# A minibinder against Thermosipho sirohydrochlorin cobaltochelatase

The target is sirohydrochlorin cobaltochelatase from Thermosipho, possibly a single domain of the enzyme.

Target sequence: MKGILLVAHGSRVQETKEIAYRYFEDLRKKYKNCKLGFMEFNEPSIENAVKEFLKEKVEEIVVLPLFLFEGIHIKKDIPEILEKYPIKFKILKPILYDKRVSGILFERIEKGEIY

The site spans helix and loop surfaces and a little strand, mixing charged and nonpolar side chains. A 94-residue minibinder meets it mainly through helix 1, with some contact from helix 2.

Starting binder: NSAEEIRAIELFIFSLIFMIEDEIKAFMPGAKEVKSQLNQVEQAAIAGNVTPDQVEELRNLVSSYAEENGVDPEDVKELQSLIDDLIAAVEALQ

Structure prediction before any mutation:
Amino acid sequence: MKGILLVAHGSRVQETKEIAYRYFEDLRKKYKNCKLGFMEFNEPSIENAVKEFLKEKVEEIVVLPLFLFEGIHIKKDIPEILEKYPIKFKILKPILYDKRVSGILFERIEKGEIY
Amino acid sequence: NSAEEIRAIELFIFSLIFMIEDEIKAFMPGAKEVKSQLNQVEQAAIAGNVTPDQVEELRNLVSSYAEENGVDPEDVKELQSLIDDLIAAVEALQ
Repeated sequence: MKGILLVAHGSRVQETKEIAYRYFEDLRKKYKNCKLGFMEFNEPSIENAVKEFLKEKVEEIVVLPLFLFEGIHIKKDIPEILEKYPIKFKILKPILYDKRVSGILFERIEKGEIY
Repeated sequence: NSAEEIRAIELFIFSLIFMIEDEIKAFMPGAKEVKSQLNQVEQAAIAGNVTPDQVEELRNLVSSYAEENGVDPEDVKELQSLIDDLIAAVEALQ
């Protein structure tokens, strides 16, 4: 039994939270046993999502970071939460550098999509 | 094997703790002493040193609260069944 945990930073800005949910909705159309967890500010927290997986008797959590950069969240914050429990986990690469992201940036410039 | 069996028992212990937490929140929202004892059980399980006595104290607090507050007997029965399973799982680690 595997569970996929999409991890977002969280934000006090409602629109930012809604973007995380849009990616989550896309993810769960393709994969079963998906949950969303926020590092800060929003519910559910990562730990609450982990507790839900434990109640469902999930044996391994695959963490999918929804952010561009590696940092303290991947190196410390996420592992510290998951390591409390005897559940297996893997942390996938965040987006980092990807030519497709560069393509999105170029498109923003060329189309003039204004905030 | 023995290491894999221990891991499975520990996973089951956490599953039970969090199911018990849900039922306490649903059936006993005002049970401060029960919630405090459950938190102690949870913290001890995280530390790898949970004991049957800690879970037996939780059982006793649930029984006392249920008697004093007239909690629905069916809810108490379900909750105590989970606590009994937790005691057995913790004993299996000893």

All structures and binding effects here come from computation, not from experiment. Each mutant makes one replacement in the binder and is compared with the baseline, the best design up to that point.

## The flanks of the interface

Phe12Asp replaces a helix 1 ring that only grazes the target's Lys57. The mutant is predicted to bind better and becomes the baseline. Asp12 forms a salt bridge with Lys57, and the binder's Ser15 now touches that lysine too. A carboxylate probably suits this positive neighbor better than an underused ring does.

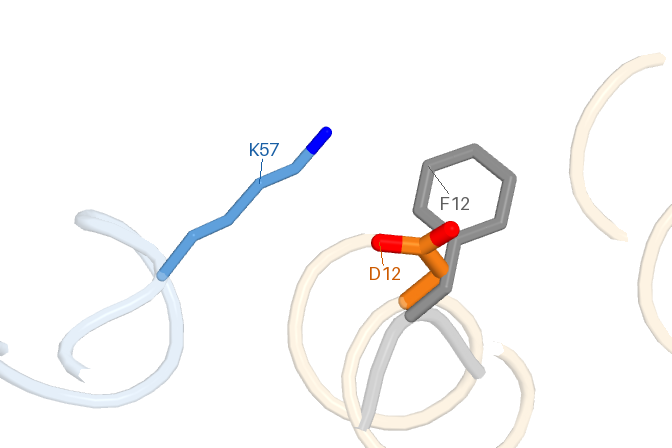
Phe12Asp beside the target's Lys57, with the old side chain gray, the new one orange and target residues blue. These views use one predicted model apiece and draw its polar contacts as dashes; some don't hold up in repeat predictions, and the text doesn't count them.

Glu10Arg reverses the charge of a helix 1 residue resting on the target's Pro86. Predicted binding improves, so Arg10 joins the baseline. The arginine touches the same proline, and the contacts do not explain the gain.

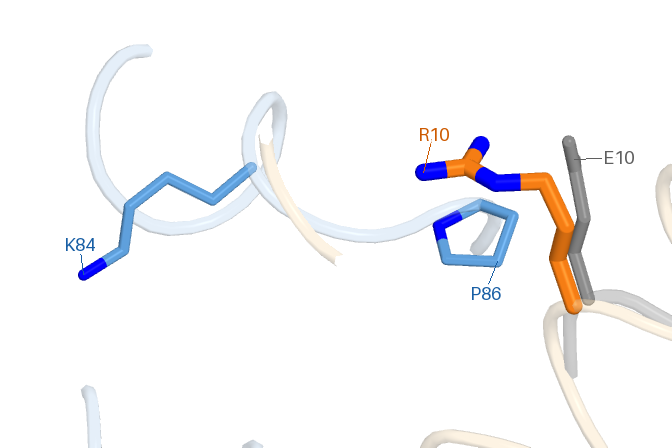
Glu10Arg with the target's Lys84 and Pro86.

On helix 2, Ile46Met alters a side chain lying against the target's Lys84 and Tyr85. This mutant is predicted to bind worse, and Ile46 stays. Methionine keeps both partners, so the contacts offer no clear cause, though its greater flexibility may be a cost.

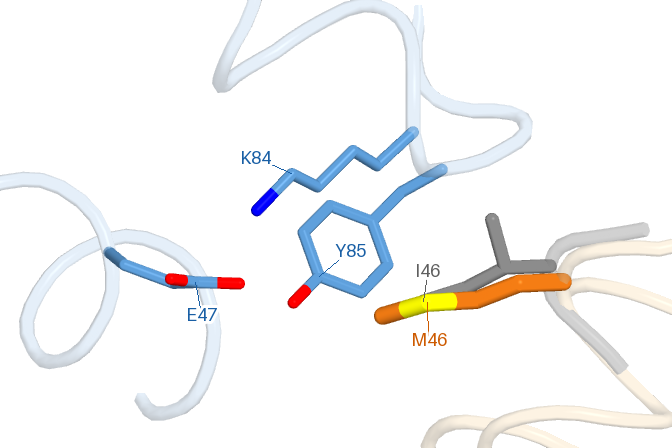
Ile46Met with the target's Glu47, Lys84 and Tyr85.

Met19Asp puts an acid on helix 1 where methionine leans on the target's Lys55. It is predicted to bind far worse and is dropped. No reliable pose emerges. Despite the opposite charges, a short aspartate may be a poor substitute for nonpolar contact with the lysine's hydrocarbon stem.

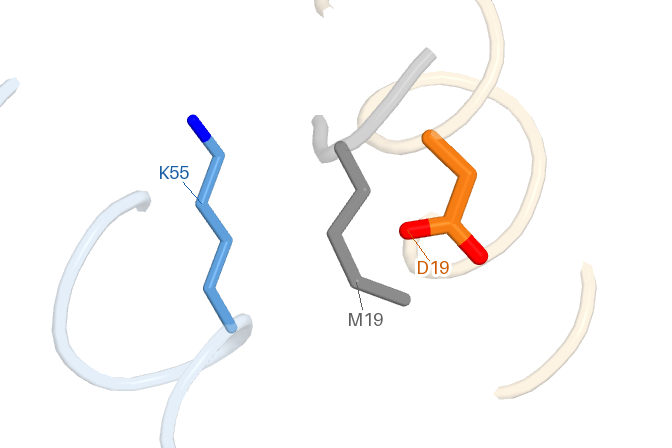
Met19Asp near the target's Lys55.

Arg7Val shortens a residue near the start of helix 1 that lies against the target's Lys88, close to its like charge. Binding is predicted to be worse, so the baseline keeps arginine. Valine just brushes Pro86 and no longer reaches Lys88. A long, flexible, polar side chain may fit here despite the repulsion.

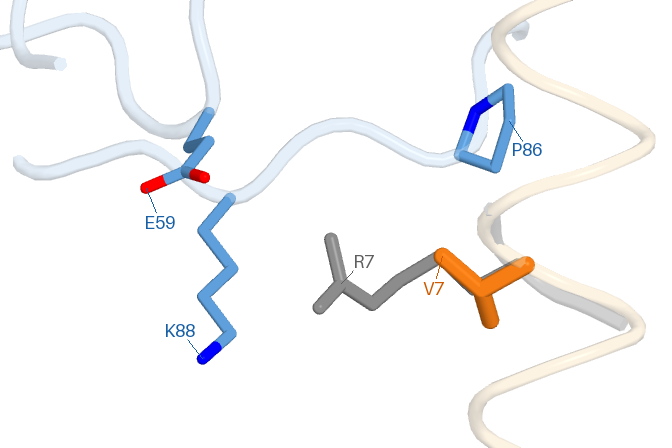
Arg7Val with the target's Glu59, Pro86 and Lys88.

## The surface around the target's Leu54 and Tyr85

Phe18Leu removes a helix 1 ring nestled among the target's Lys51, Leu54, Lys55 and Tyr85. The mutant is predicted to bind far worse and is set aside. Leucine misses Tyr85, while the binder's Ser15 loses its hydrogen bond to the Leu54 backbone and Met19 leaves Lys55. The ring probably spans this patch and steadies its neighbors.

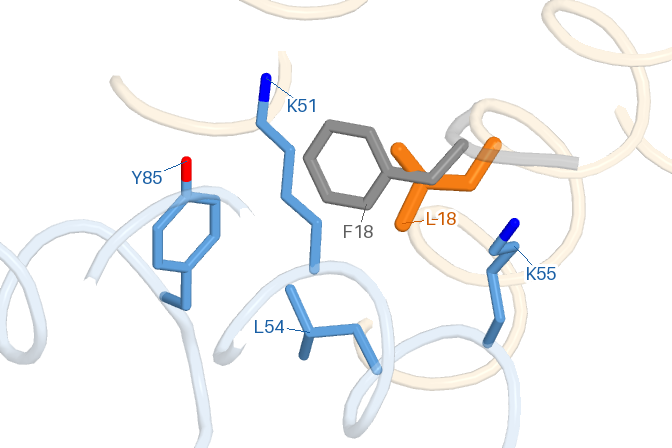
Phe18Leu among the target's Lys51, Leu54, Lys55 and Tyr85.

Phe18Trp places a larger ring among those same target residues. Predicted binding is again far worse, and Phe18 remains. The complex cannot be modelled with confidence. Together with leucine, this suggests that the patch needs phenylalanine's particular size and shape.

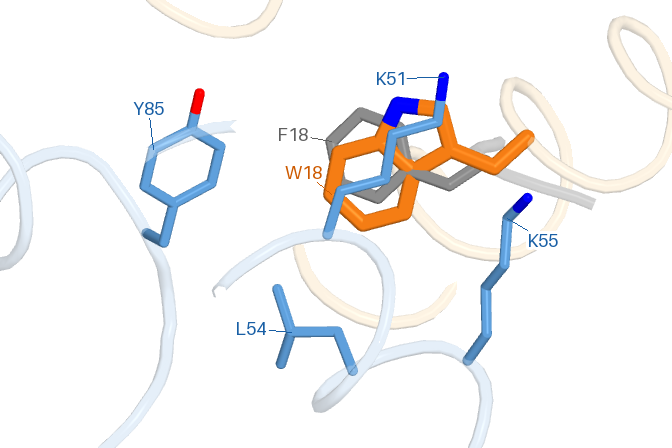
Phe18Trp with the target's Lys51, Leu54, Lys55 and Tyr85.

Ser15Glu replaces a small helix 1 residue that hydrogen-bonds to the target backbone at Leu54 and Lys55 and touches Lys57. It is predicted to bind worse and is not kept. Glutamate touches both lysines and forms a salt bridge with Lys57, but the backbone bonds disappear, as does the close fit of the binder's Asp22 against Lys55. The new charge pair apparently cannot make up for serine's bonds.

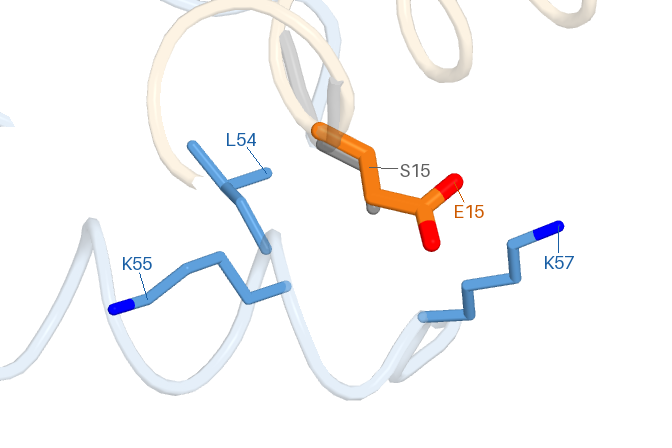
Ser15Glu with the target's Leu54, Lys55 and Lys57.

Phe14Tyr adds a hydroxyl to a helix 1 ring seated on the target's Tyr85 and Pro86. The prediction is far worse binding, leaving the baseline unchanged. Tyrosine keeps both partners, but the binder's Asp22 loses its close fit against Lys55 and Ile46 leaves Lys84. The polar tip may be hard to accommodate, nudging the binder out of place.

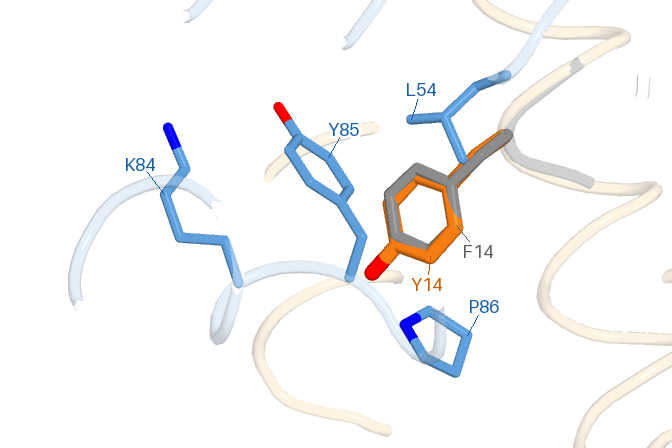
Phe14Tyr with the target's Leu54, Lys84, Tyr85 and Pro86.

Ser15Leu puts a nonpolar branch where serine bonds to the target's Leu54 and Lys55 backbone. This mutant is predicted to bind far worse, and serine stays. Leucine only skims Leu54, Lys55 and Lys57. The binder's Leu11 also loses Pro86 and Ile87, and Asp12 loses its salt bridge. As with glutamate, the space seems too tight for a larger side chain.

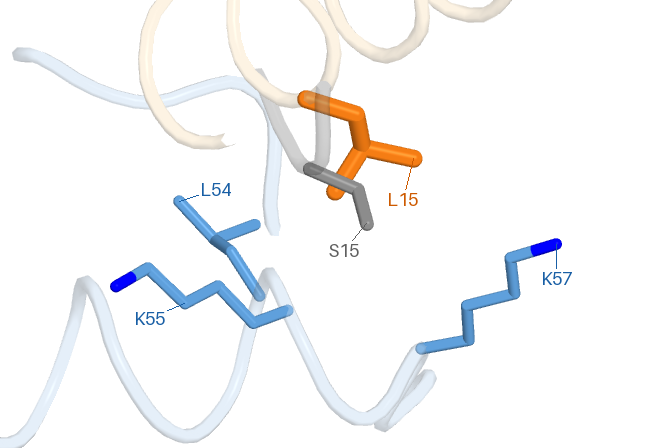
Ser15Leu beside the target's Leu54, Lys55 and Lys57.

## Along the face of helix 1

Leu11Ile moves the branch point of a side chain touching the target's Pro86 and Ile87. The mutant is predicted to bind better and becomes the baseline. Isoleucine keeps Pro86 and exchanges Ile87 for Lys57 and Glu59, although the binder's Asp22 no longer fits closely against Lys55. Its shape probably sits better between the target's loops.

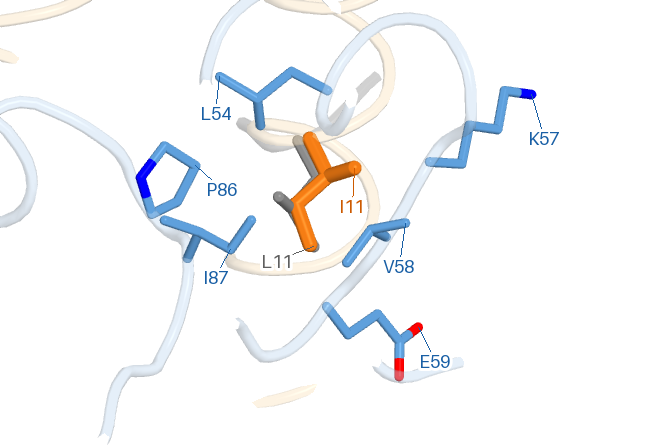
Leu11Ile with the target's Leu54, Lys57, Val58, Glu59, Pro86 and Ile87.

Ile11His brings a polar ring to that spot among the target's Lys57, Glu59 and Pro86. Binding is predicted to be far worse, so Ile11 is retained. Histidine touches Leu54 and Lys57 and hydrogen-bonds to the Val58 backbone, but leaves Glu59 and Pro86. The binder's Ser15 also loses its bond to Lys55. An aliphatic side chain reaching Pro86 appears more useful than the new hydrogen bond.

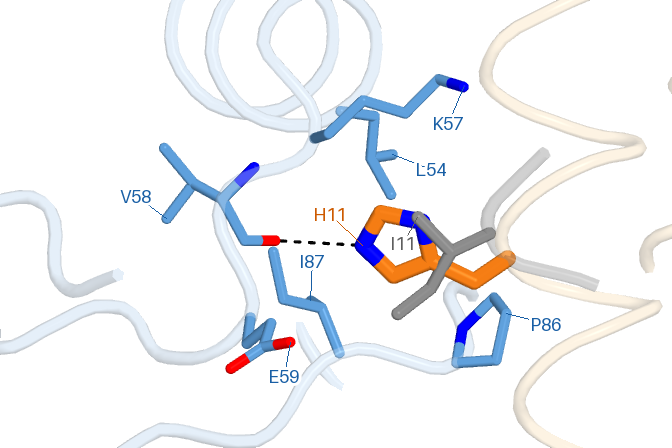
Ile11His with the target's Leu54, Lys57, Val58, Glu59, Pro86 and Ile87.

Phe18Leu is tried on the Ile11 baseline, where the ring still touches the target's Lys51, Leu54, Lys55 and Tyr85. Once more the mutant is predicted to bind far worse and is dropped. Leucine reaches only the lysines, and the binder's Ser15 loses its bond to Leu54. Its Glu42 trades a like-charge neighbor, Glu47, for a salt bridge with Lys51, which apparently cannot offset the missing ring.

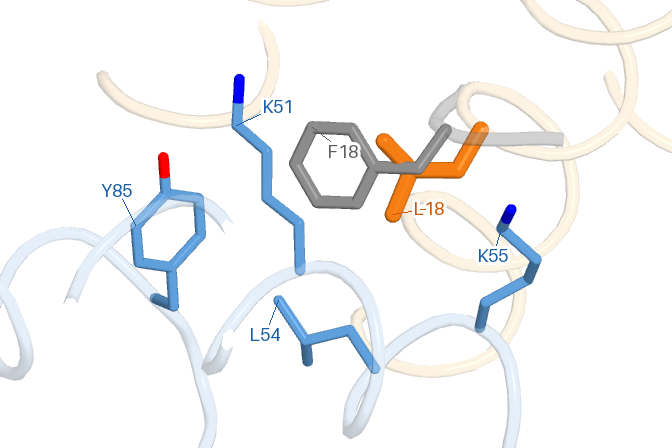
Phe18Leu on the Ile11 baseline, with the target's Lys51, Leu54, Lys55 and Tyr85.

Arg7Tyr replaces an arginine that, in this baseline, hydrogen-bonds to the target's Pro86 backbone and lies against Lys88. Predicted binding is far worse, and Arg7 stays. Tyrosine touches Pro86, Ile87 and Lys88 and bonds to the backbone of Glu59 and Lys88, while the binder's Ile11 shifts from Glu59 to Ile87. These extensive contacts do not explain the decline, though the lost Pro86 bond may contribute.

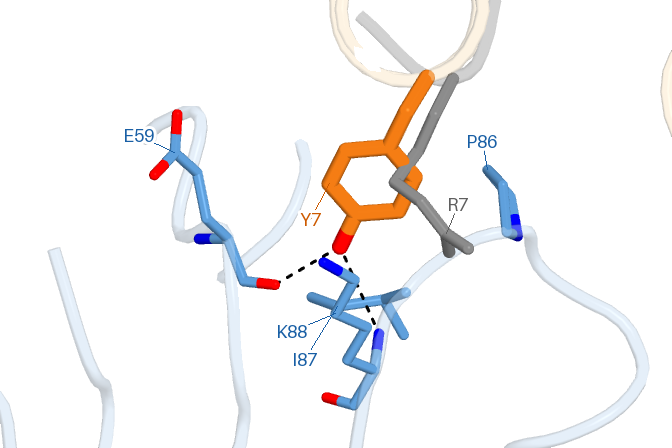
Arg7Tyr with the target's Glu59, Pro86, Ile87 and Lys88.

Arg7Leu offers an aliphatic side chain in place of the same contacts with the target's Pro86 and Lys88. It too is predicted to bind far worse and is discarded. Leucine rests on Pro86 alone, without a hydrogen bond. None of the substitutes tried has arginine's long reach combined with a charged tip, which may be what counts.

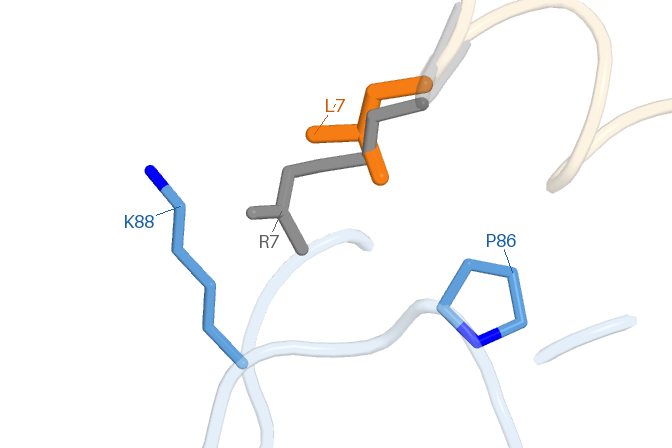
Arg7Leu with the target's Pro86 and Lys88.

Phe14Gln makes a polar residue of the ring that now touches the target's Leu54, Tyr85 and Pro86. The mutant is predicted to bind far worse, so phenylalanine remains. Its placement on the target is uncertain. Like tyrosine, glutamine probably brings unwelcome polarity to a nonpolar patch.

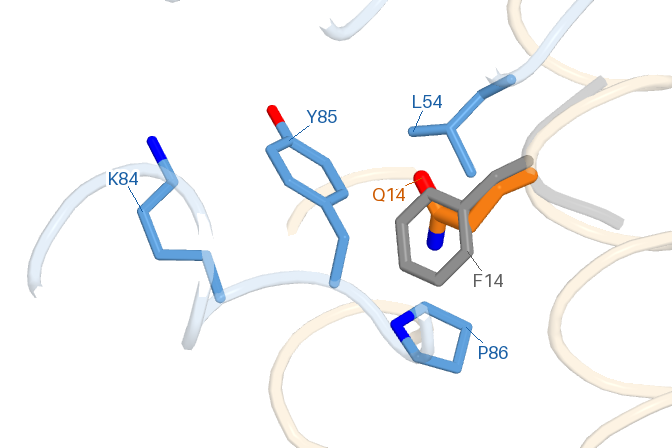
Phe14Gln with the target's Leu54, Lys84, Tyr85 and Pro86.

Glu21Gly removes a side chain that makes only glancing contact with the target's Lys51. Binding is predicted to be far worse, and Glu21 stays. No dependable pose is found. So light a contact hardly explains this, but glycine may destabilize helix 1.

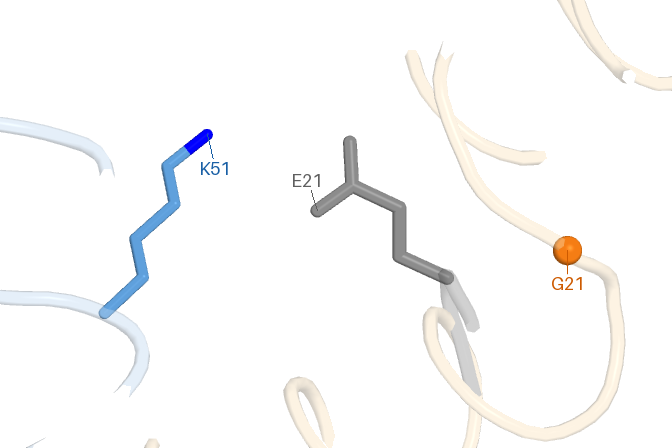
Glu21Gly laid onto the baseline's pose, beside the target's Lys51.

## What the target wants from a binder

The best design combines Glu10Arg, Leu11Ile and Phe12Asp. It is predicted to bind far better than the start, with a confidently modelled interface.

Final binder: NSAEEIRAIRIDIFSLIFMIEDEIKAFMPGAKEVKSQLNQVEQAAIAGNVTPDQVEELRNLVSSYAEENGVDPEDVKELQSLIDDLIAAVEALQ

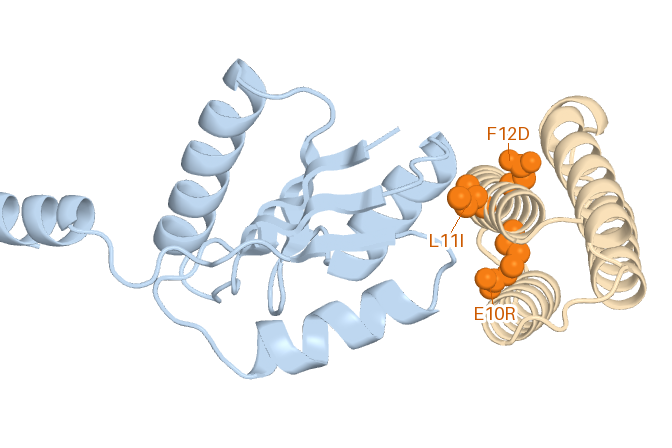
The final complex, with the target pale blue, the binder pale orange and side chains that differ from the start as orange spheres.

The predictions favor an intact helix 1 with phenylalanine at binder positions 14 and 18, covering the target's Leu54 and Tyr85. Between them, a small Ser15 bonds to the target backbone. They also favor Ile11 between the loops, Asp12 paired with the target's Lys57, Met19 along Lys55, and Arg7 and Arg10 by Pro86. On helix 2, Ile46 is preferred to methionine.

The predictions disfavor resizing Phe18, adding polarity at binder positions 11, 14 or 19, enlarging Ser15, replacing Arg7 with uncharged side chains, and placing glycine at position 21. A new salt bridge looks useful where it replaces a marginal contact, but not where it costs backbone hydrogen bonds or aromatic packing.